Side-chain requirements for a minibinder against an actinomycete chorismate mutase

The surface covered by the binder was a largely helical face of a chorismate mutase from Actinomycetes, on which a strip of aliphatic side chains lay among charged residues, with a histidine and a loop at one end. All structures and binding changes described here were computed predictions, and none was measured.

The target sequence was: MATPEVSAPIESIADGRARIDEIDSQLRELIAARRNISLDIQRYRLADGGPRIEHRRETQVLTSWSDELGAGGVDVARAVLGLCRGRMVR

The starting minibinder, 81 residues long, was: HILEGETEEEYKRREREEFLAMKKIVQYHLEEPEEDEDDPEMYRILGEAFKVLTAFLKDPTEGRRQKVLKAAKRVKKVLMQ

Modelled complex:
Amino acid sequence: MATPEVSAPIESIADGRARIDEIDSQLRELIAARRNISLDIQRYRLADGGPRIEHRRETQVLTSWSDELGAGGVDVARAVLGLCRGRMVR
Amino acid sequence: HILEGETEEEYKRREREEFLAMKKIVQYHLEEPEEDEDDPEMYRILGEAFKVLTAFLKDPTEGRRQKVLKAAKRVKKVLMQ
């Protein structure tokens, strides 16, 4: 079912926590997927001789998070970018 | 500018949020340098912006606000162009 059940008011603290746990699981999966894509992009840039850190692109990302979530969104995006930058591993 | 129906306090909070976001973005780039590829002038501009943003957010004055606006133009040139 594609219903918007997650937007309904919670019925209890336990119900709210279960919904938060599911959201957190999805967030972790999305961040892991983002990391895999980011590492692939870095390999392309290394092959082309470009920089590991592209300030203009990262500013676009940070700005998009702050536009939606306010200044605190920059803090979240910074942590995500740091996790996704990773070193090349064997 | 204050919008129709917006209090002066609401305007100041909105502007402060924007400056705080810019300070955090500037701070991020200063903490993650890419020395091999970056222009040293960029880091001078970011450092100045960090200082004026920090000063304004601690003690807002119109003079400090004008310094923030001037620094913000330079930041946008090096980070968004």

The binder's first helix supplied most of the modelled interface, running from target Ala71 across Val74 and Leu62 to Arg78 and Arg85. Its second helix met target His55, and its third met target Thr59. Each variant was made from, and compared with, the best design up to that point, termed the parent sequence. All mutations were in the binder.

Once L20D and M42Y were in the sequence, predicted affinity was far lower. Binder Leu20 had rested against target Ala71, and binder Met42 against target His55, but the variant could not be placed reliably. Both mutations brought polar groups to positions held by nonpolar side chains, so either may have been responsible.

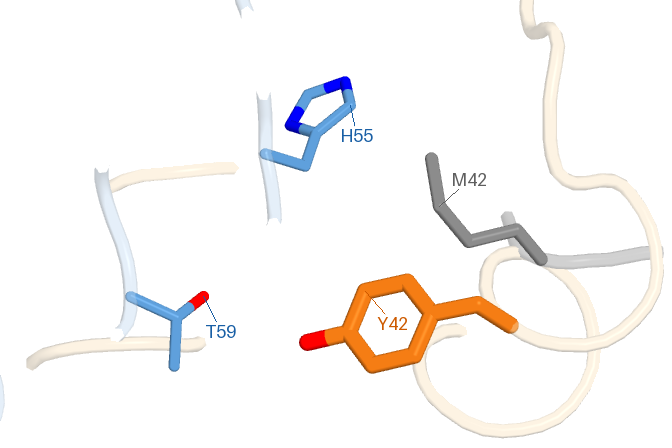
M42Y near target His55 and Thr59, with the variant laid onto the parent's pose (old side chain gray, new orange, target residues blue). Only one of the repeated predictions is pictured each time, with dashes for its possible hydrogen bonds; a bond that most other predictions lack is treated as absent in the text.

With A21L, E34K and E37M, the binder was predicted to grip the target less well. Binder Ala21 had adjoined target Ala71, while the binder's Glu34 had grazed target His55 and its Glu37 had met target Pro51. Leucine may have been too bulky, although no dependable arrangement emerged to show this.

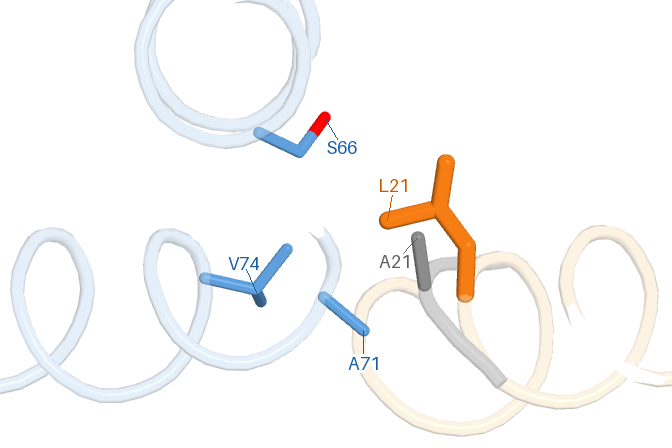
A21L beside target Ser66, Ala71 and Val74.

The binder was altered by H29F and P33Y, and its modelled grip tightened. Binder His29 had hydrogen-bonded to target His55 and Thr59; phenylalanine gave up those bonds but lay against both residues, as well as target Glu58 and Leu62. Binder Tyr33 reached target His55, whereas proline had made no lasting contact. Broader aromatic packing probably outweighed the lost bonds, and both mutations entered the parent sequence.

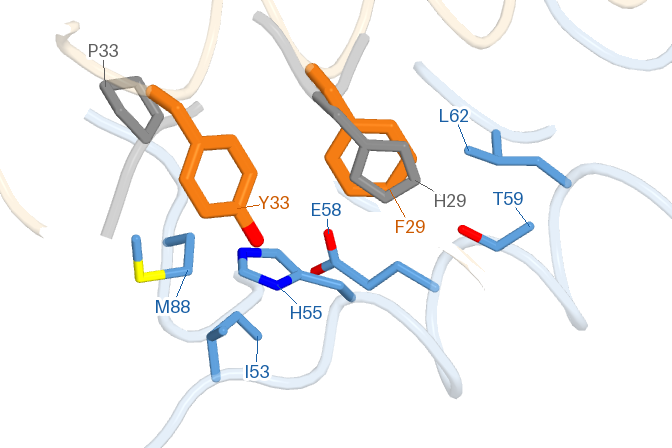
H29F and P33Y among target Ile53, His55, Glu58, Thr59 and Leu62.

Once E17P and E32A were introduced, computed affinity fell. Binder Pro17 lost the glutamate's hydrogen bond to the backbone of target Ala71, and binder Ala32 lost the salt bridge to target Arg78. A polar anchor thus disappeared from each end of the contacting stretch of helix, which proline may also have distorted.

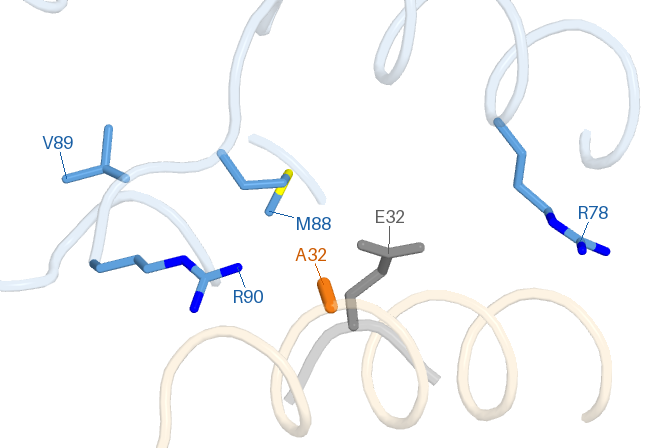
E32A with target Arg78, Met88, Val89 and Arg90.

With Y33E and M80F, the predicted hold on the target was much weaker. Binder Phe80 met target Thr59 as methionine had, but binder Glu33 no longer engaged target His55, and the salt bridge from binder Glu32 to target Arg78 vanished. Removal of the tyrosine seemed the likelier cause.

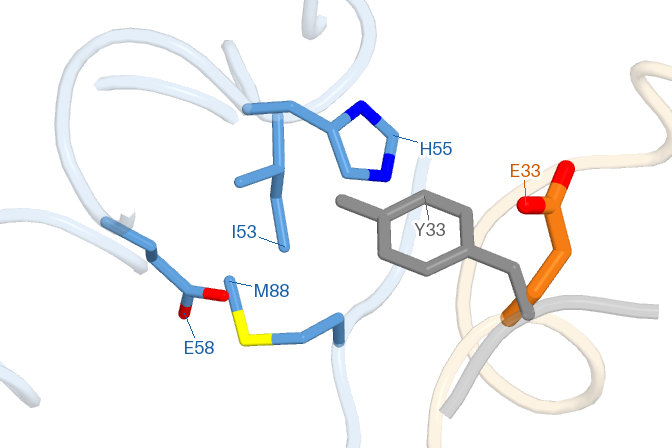
Y33E near target Ile53, His55 and Glu58.

The mutations E17W and I25S greatly loosened the modelled grip and left the binder's placement uncertain. Binder Ile25 had covered target Leu62 and Val74, a hydrophobic patch poorly suited to a small polar serine. Tryptophan also replaced the glutamate that had bonded to the backbone of target Ala71, so the effects could not be separated.

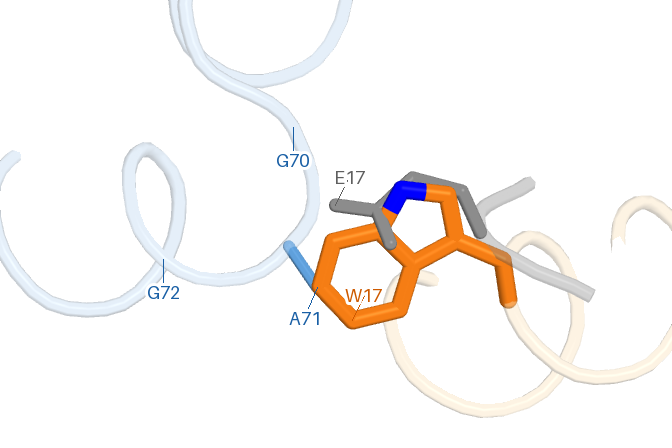
E17W beside target Gly70, Ala71 and Gly72.

Once E17L, Y28D and E34N were present, expected affinity was far lower. Binder Tyr28 had hydrogen-bonded to target Glu58 and lain against target Leu62, Arg78 and Leu81, whereas aspartate offered only a salt bridge to that arginine. Binder Leu17 scarcely reached target Ala71, and position 34 stayed out of contact. The whole binder shifted, suggesting that the tyrosine ring had helped to seat it.

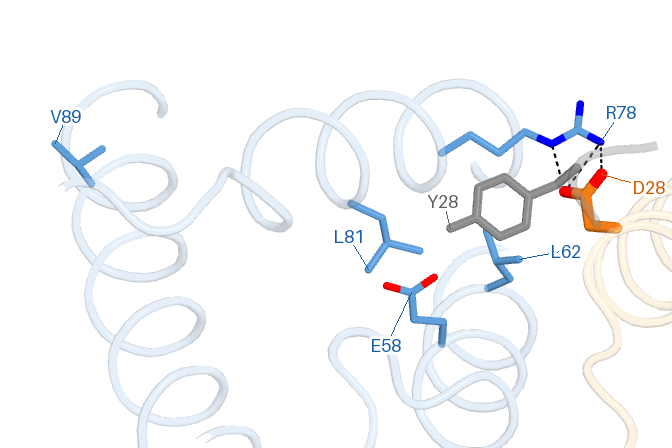
Y28D among target Glu58, Leu62, Arg78 and Leu81.

With D39Y and P40E, the binder was predicted to grip the target better. Neither position had made a persistent contact, but binder Tyr39 now lay along target Arg52 and Ile53 and hydrogen-bonded to the latter's backbone. Binder Glu40 remained uninvolved, so the gain plausibly came from engaging the target's loop. Both mutations were carried forward.

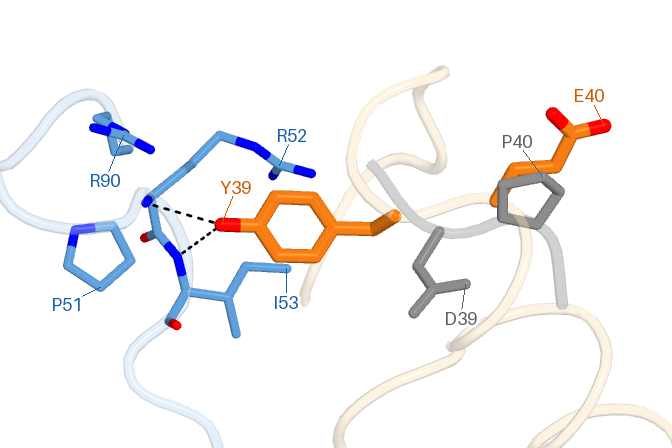
D39Y and P40E with target Pro51, Arg52 and Ile53.

The binder was altered by E34F and L79V, which loosened its computed grip considerably. Binder Phe34 lost a marginal contact with target Arg52, while binder Val79 still met target Thr59. These modest local changes did not readily explain the result, although elsewhere binder Glu31 and Glu32 lost contacts with target Arg78.

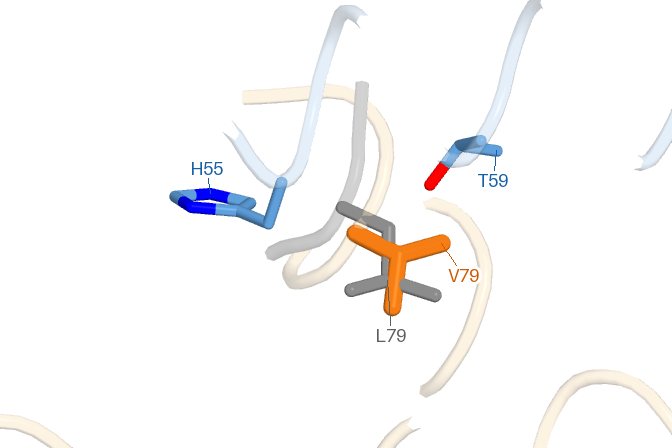
L79V beside target His55 and Thr59.

Once E32K, E34M and L79F were in place, predicted affinity dropped sharply. Binder Glu32 had paired with target Arg78 and Arg85; lysine paired instead with target Glu54 and Glu58, but lay close to Arg85, where repulsion may have offset the new bridges. Binder Phe79 also moved from target Thr59 to His55, and binder Met34 found no stable partner.

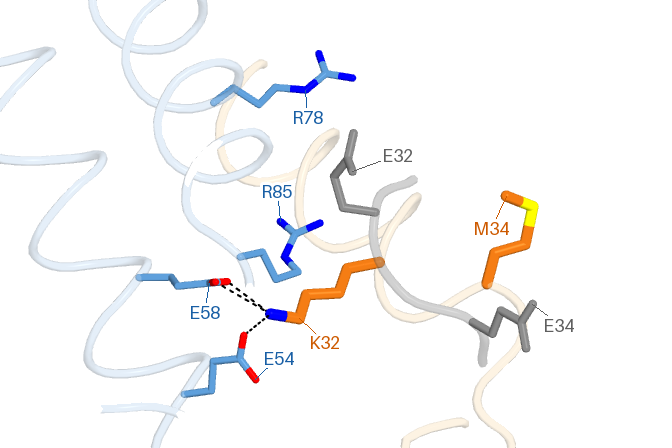
E32K and E34M with target Glu54, Glu58, Arg78 and Arg85.

With I25G and Q81M, the modelled binder held the target far less well. Binder Gly25 only skimmed target Leu62 and Val74, which isoleucine had covered, and a backbone hydrogen bond from binder Met81 to target Arg56 did not compensate. As with serine, loss of hydrophobic bulk at position 25 was a likely cause, perhaps compounded by glycine's low helix propensity.

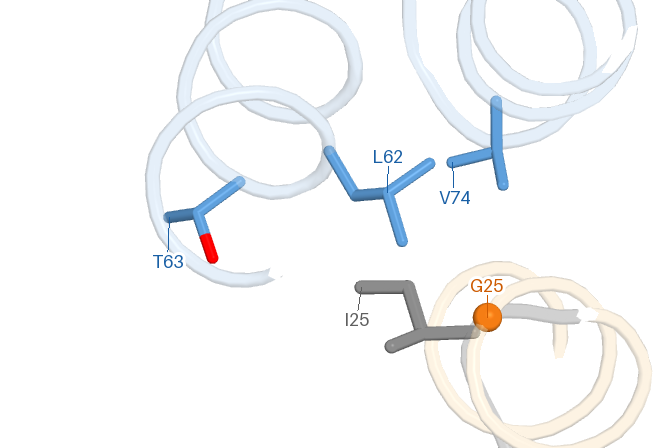
I25G opposite target Leu62, Thr63 and Val74.

The mutations D36S and M42Q greatly weakened the predicted grip, and no trustworthy arrangement of the complex was obtained. Binder Asp36 had formed a salt bridge with target Arg52, and binder Met42 had rested on target His55. Either the lost charge or the more polar side chain at position 42 could have mattered.

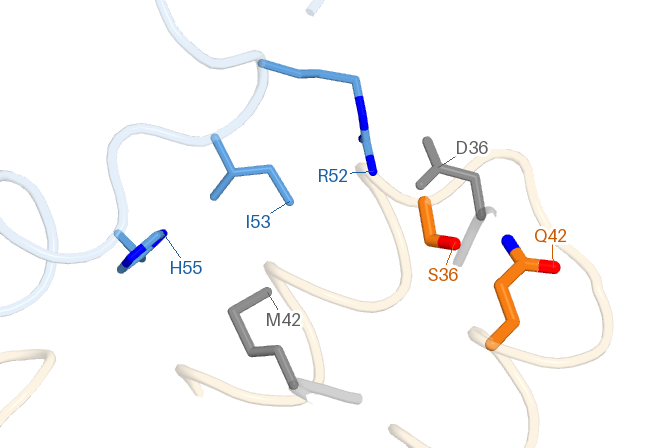
M42Q and D36S, laid onto the parent's pose, with target Arg52, Ile53 and His55.

Once E17D, E18R and M42F were in the sequence, predicted affinity was higher. Binder Asp17 kept the hydrogen bond to the backbone of target Ala71 and added contact with target Gly70. Binder Phe42 took over methionine's contact with target His55, where a flat ring may have suited the imidazole, and binder Arg18 made no consistent contact. Although binder Tyr39 lost part of its hold on the target loop, all three mutations joined the parent sequence, their individual shares unresolved.

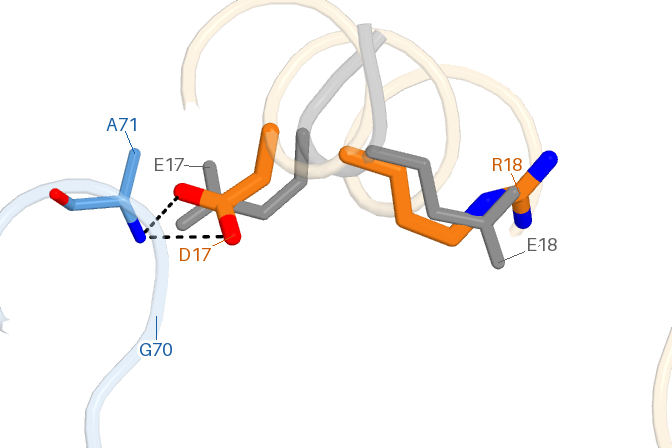
E17D and E18R with target Gly70 and Ala71.

With F42Y and V78E, the binder was expected to grip far worse. Binder Tyr42 still met target His55, but binder Glu78 lost the backbone hydrogen bond that valine had made to that histidine. Tyrosine at position 42 had again accompanied a large decline, suggesting an unfavorable hydroxyl, though the new charge could equally have disturbed the binder's third helix.

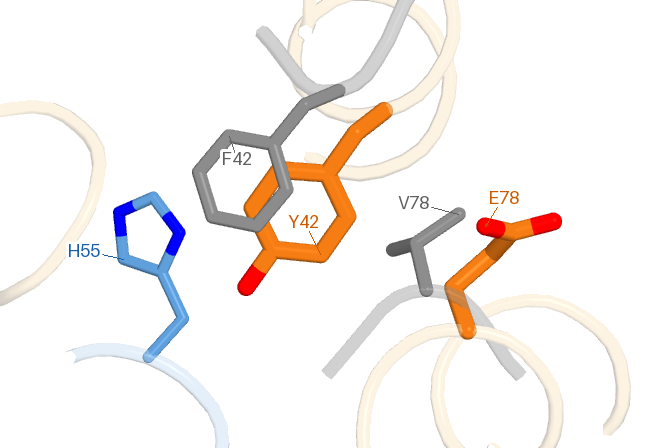
F42Y and V78E around target His55.

The binder was altered by F29L and Y33M, and its modelled grip became much looser. Binder Phe29 had spanned target Ile53, His55, Glu58 and Leu62, whereas leucine merely brushed His55 and Thr59. Binder Tyr33, which in this parent lay on target Ile53 and hydrogen-bonded to target Glu58 and Arg85, gave way to a methionine touching only target His55. Hydrophobicity alone apparently could not replace this pair of rings.

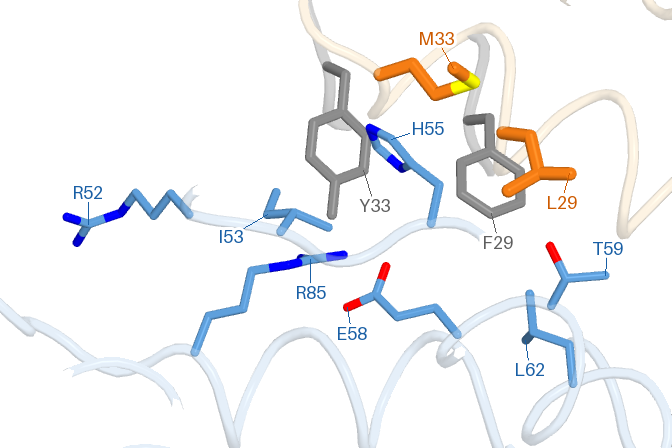
F29L and Y33M among target Ile53, His55, Glu58, Thr59, Leu62 and Arg85.

Once D17E and F29Q were introduced, computed affinity was far lower. The restored binder Glu17 made the same contacts as aspartate, which pointed to position 29. There, glutamine exchanged broad packing for hydrogen bonds to target His55 and Thr59, much like those of the original histidine, and these again seemed a poor substitute.

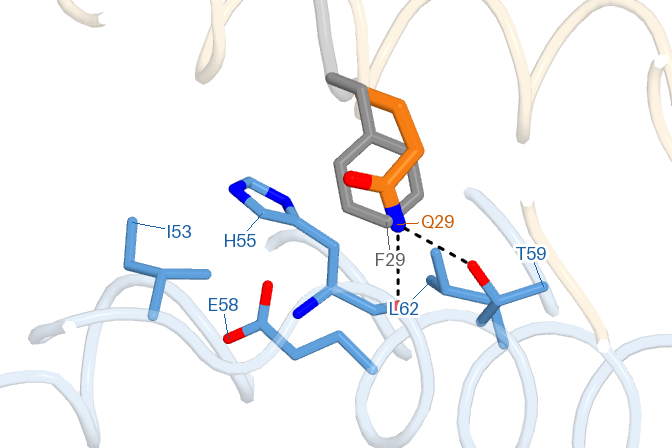
F29Q with target Ile53, His55, Glu58, Thr59 and Leu62.

With A21I and L79I, the predicted grip was weaker. Binder Ile79 preserved the contact with target Thr59, and binder Ile21 reached target Ser66 and Gly70 in addition to Ala71. However, binder Asp17 lost its packing and hydrogen bond in that region, suggesting that added bulk at position 21 displaced a useful neighbor.

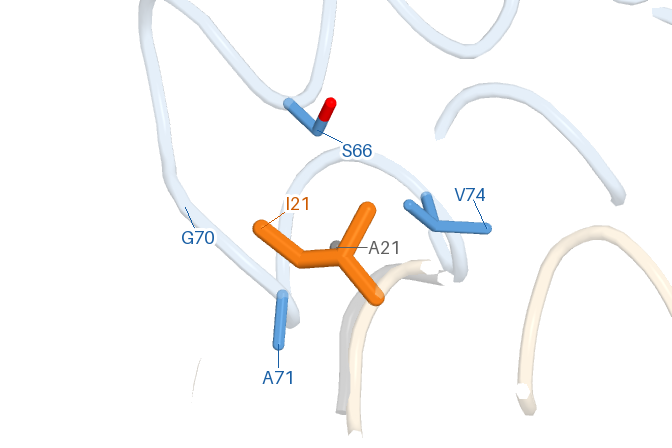
A21I beside target Ser66, Gly70, Ala71 and Val74.

The mutations E32M and Y33K loosened the computed grip severely. Binder Met32 touched target Ile53 in place of the glutamate's salt bridges to target Arg78 and Arg85, and binder Lys33 kept none of the tyrosine's contacts. New interactions in the binder's loop, including a bridge from its Glu35 to target Arg52, evidently did not make up the difference.

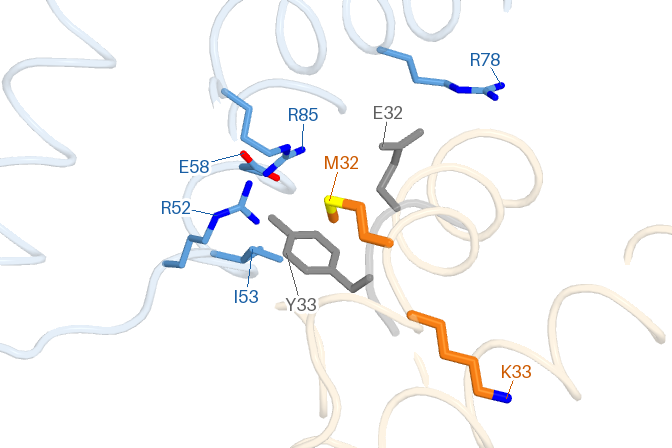
E32M and Y33K with target Arg52, Ile53, Glu58, Arg78 and Arg85.

Once E31D and E32R were present, predicted affinity was lower. Binder Asp31 retained the salt bridge to target Arg78 but not the longer glutamate's packing. Binder Arg32, like lysine before it, paired with target Glu54 and Glu58 while approaching positive charges, here target Arg85 and Arg87, which probably counted against it.

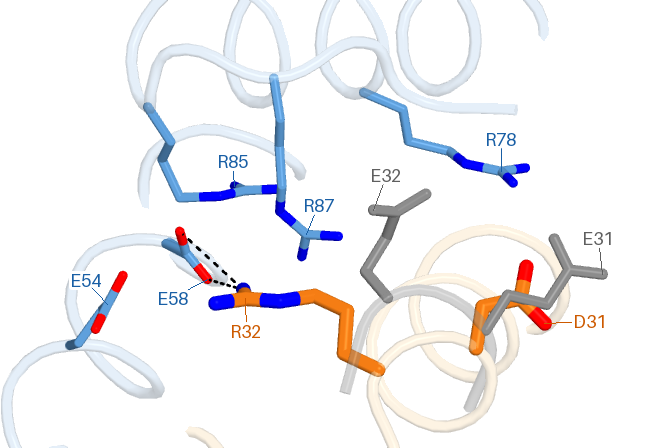
E32R and E31D among target Glu54, Glu58, Arg78, Arg85 and Arg87.

The best design overall carried E17D, E18R, H29F, P33Y, D39Y, P40E and M42F. It was predicted to bind far better than the starting minibinder, and its interface was modelled with confidence.

Its sequence was: HILEGETEEEYKRRERDRFLAMKKIVQYFLEEYEEDEDYEEFYRILGEAFKVLTAFLKDPTEGRRQKVLKAAKRVKKVLMQ

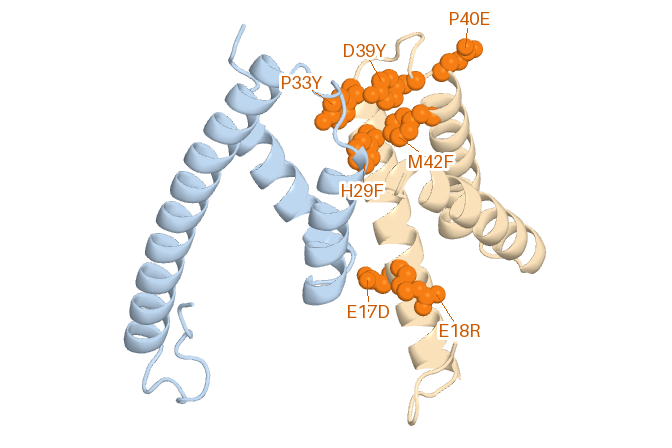
The whole final complex, with the target pale blue, the binder pale orange and side chains differing from the start as orange spheres.

Taken together, the predictions favored a binder with a hydrophobic, aromatic center flanked by acidic residues, although mutations always came in groups and single-position preferences remained inferences. At the center, binder Ile25, Tyr28 and Phe29 supplied bulk over target Leu62 and its neighbors. Binder Tyr33 and Tyr39 extended the aromatic surface to target Ile53, binder Phe42 met target His55, and binder Leu79 and Met80 covered target Thr59. On one flank, binder Glu31 and Glu32 complemented target Arg78 and Arg85. On the other, the favored arrangement was an acid at binder position 17 bonding to the backbone of target Ala71, a small residue at 21, and binder Lys24 paired with target Asp75.

The predictions disfavored variants that shrank binder position 25, enlarged 21, replaced the favored rings at 28, 29 or 33, placed a polar group at 42, or neutralized or reversed the charge at 32, even where new contacts formed in exchange.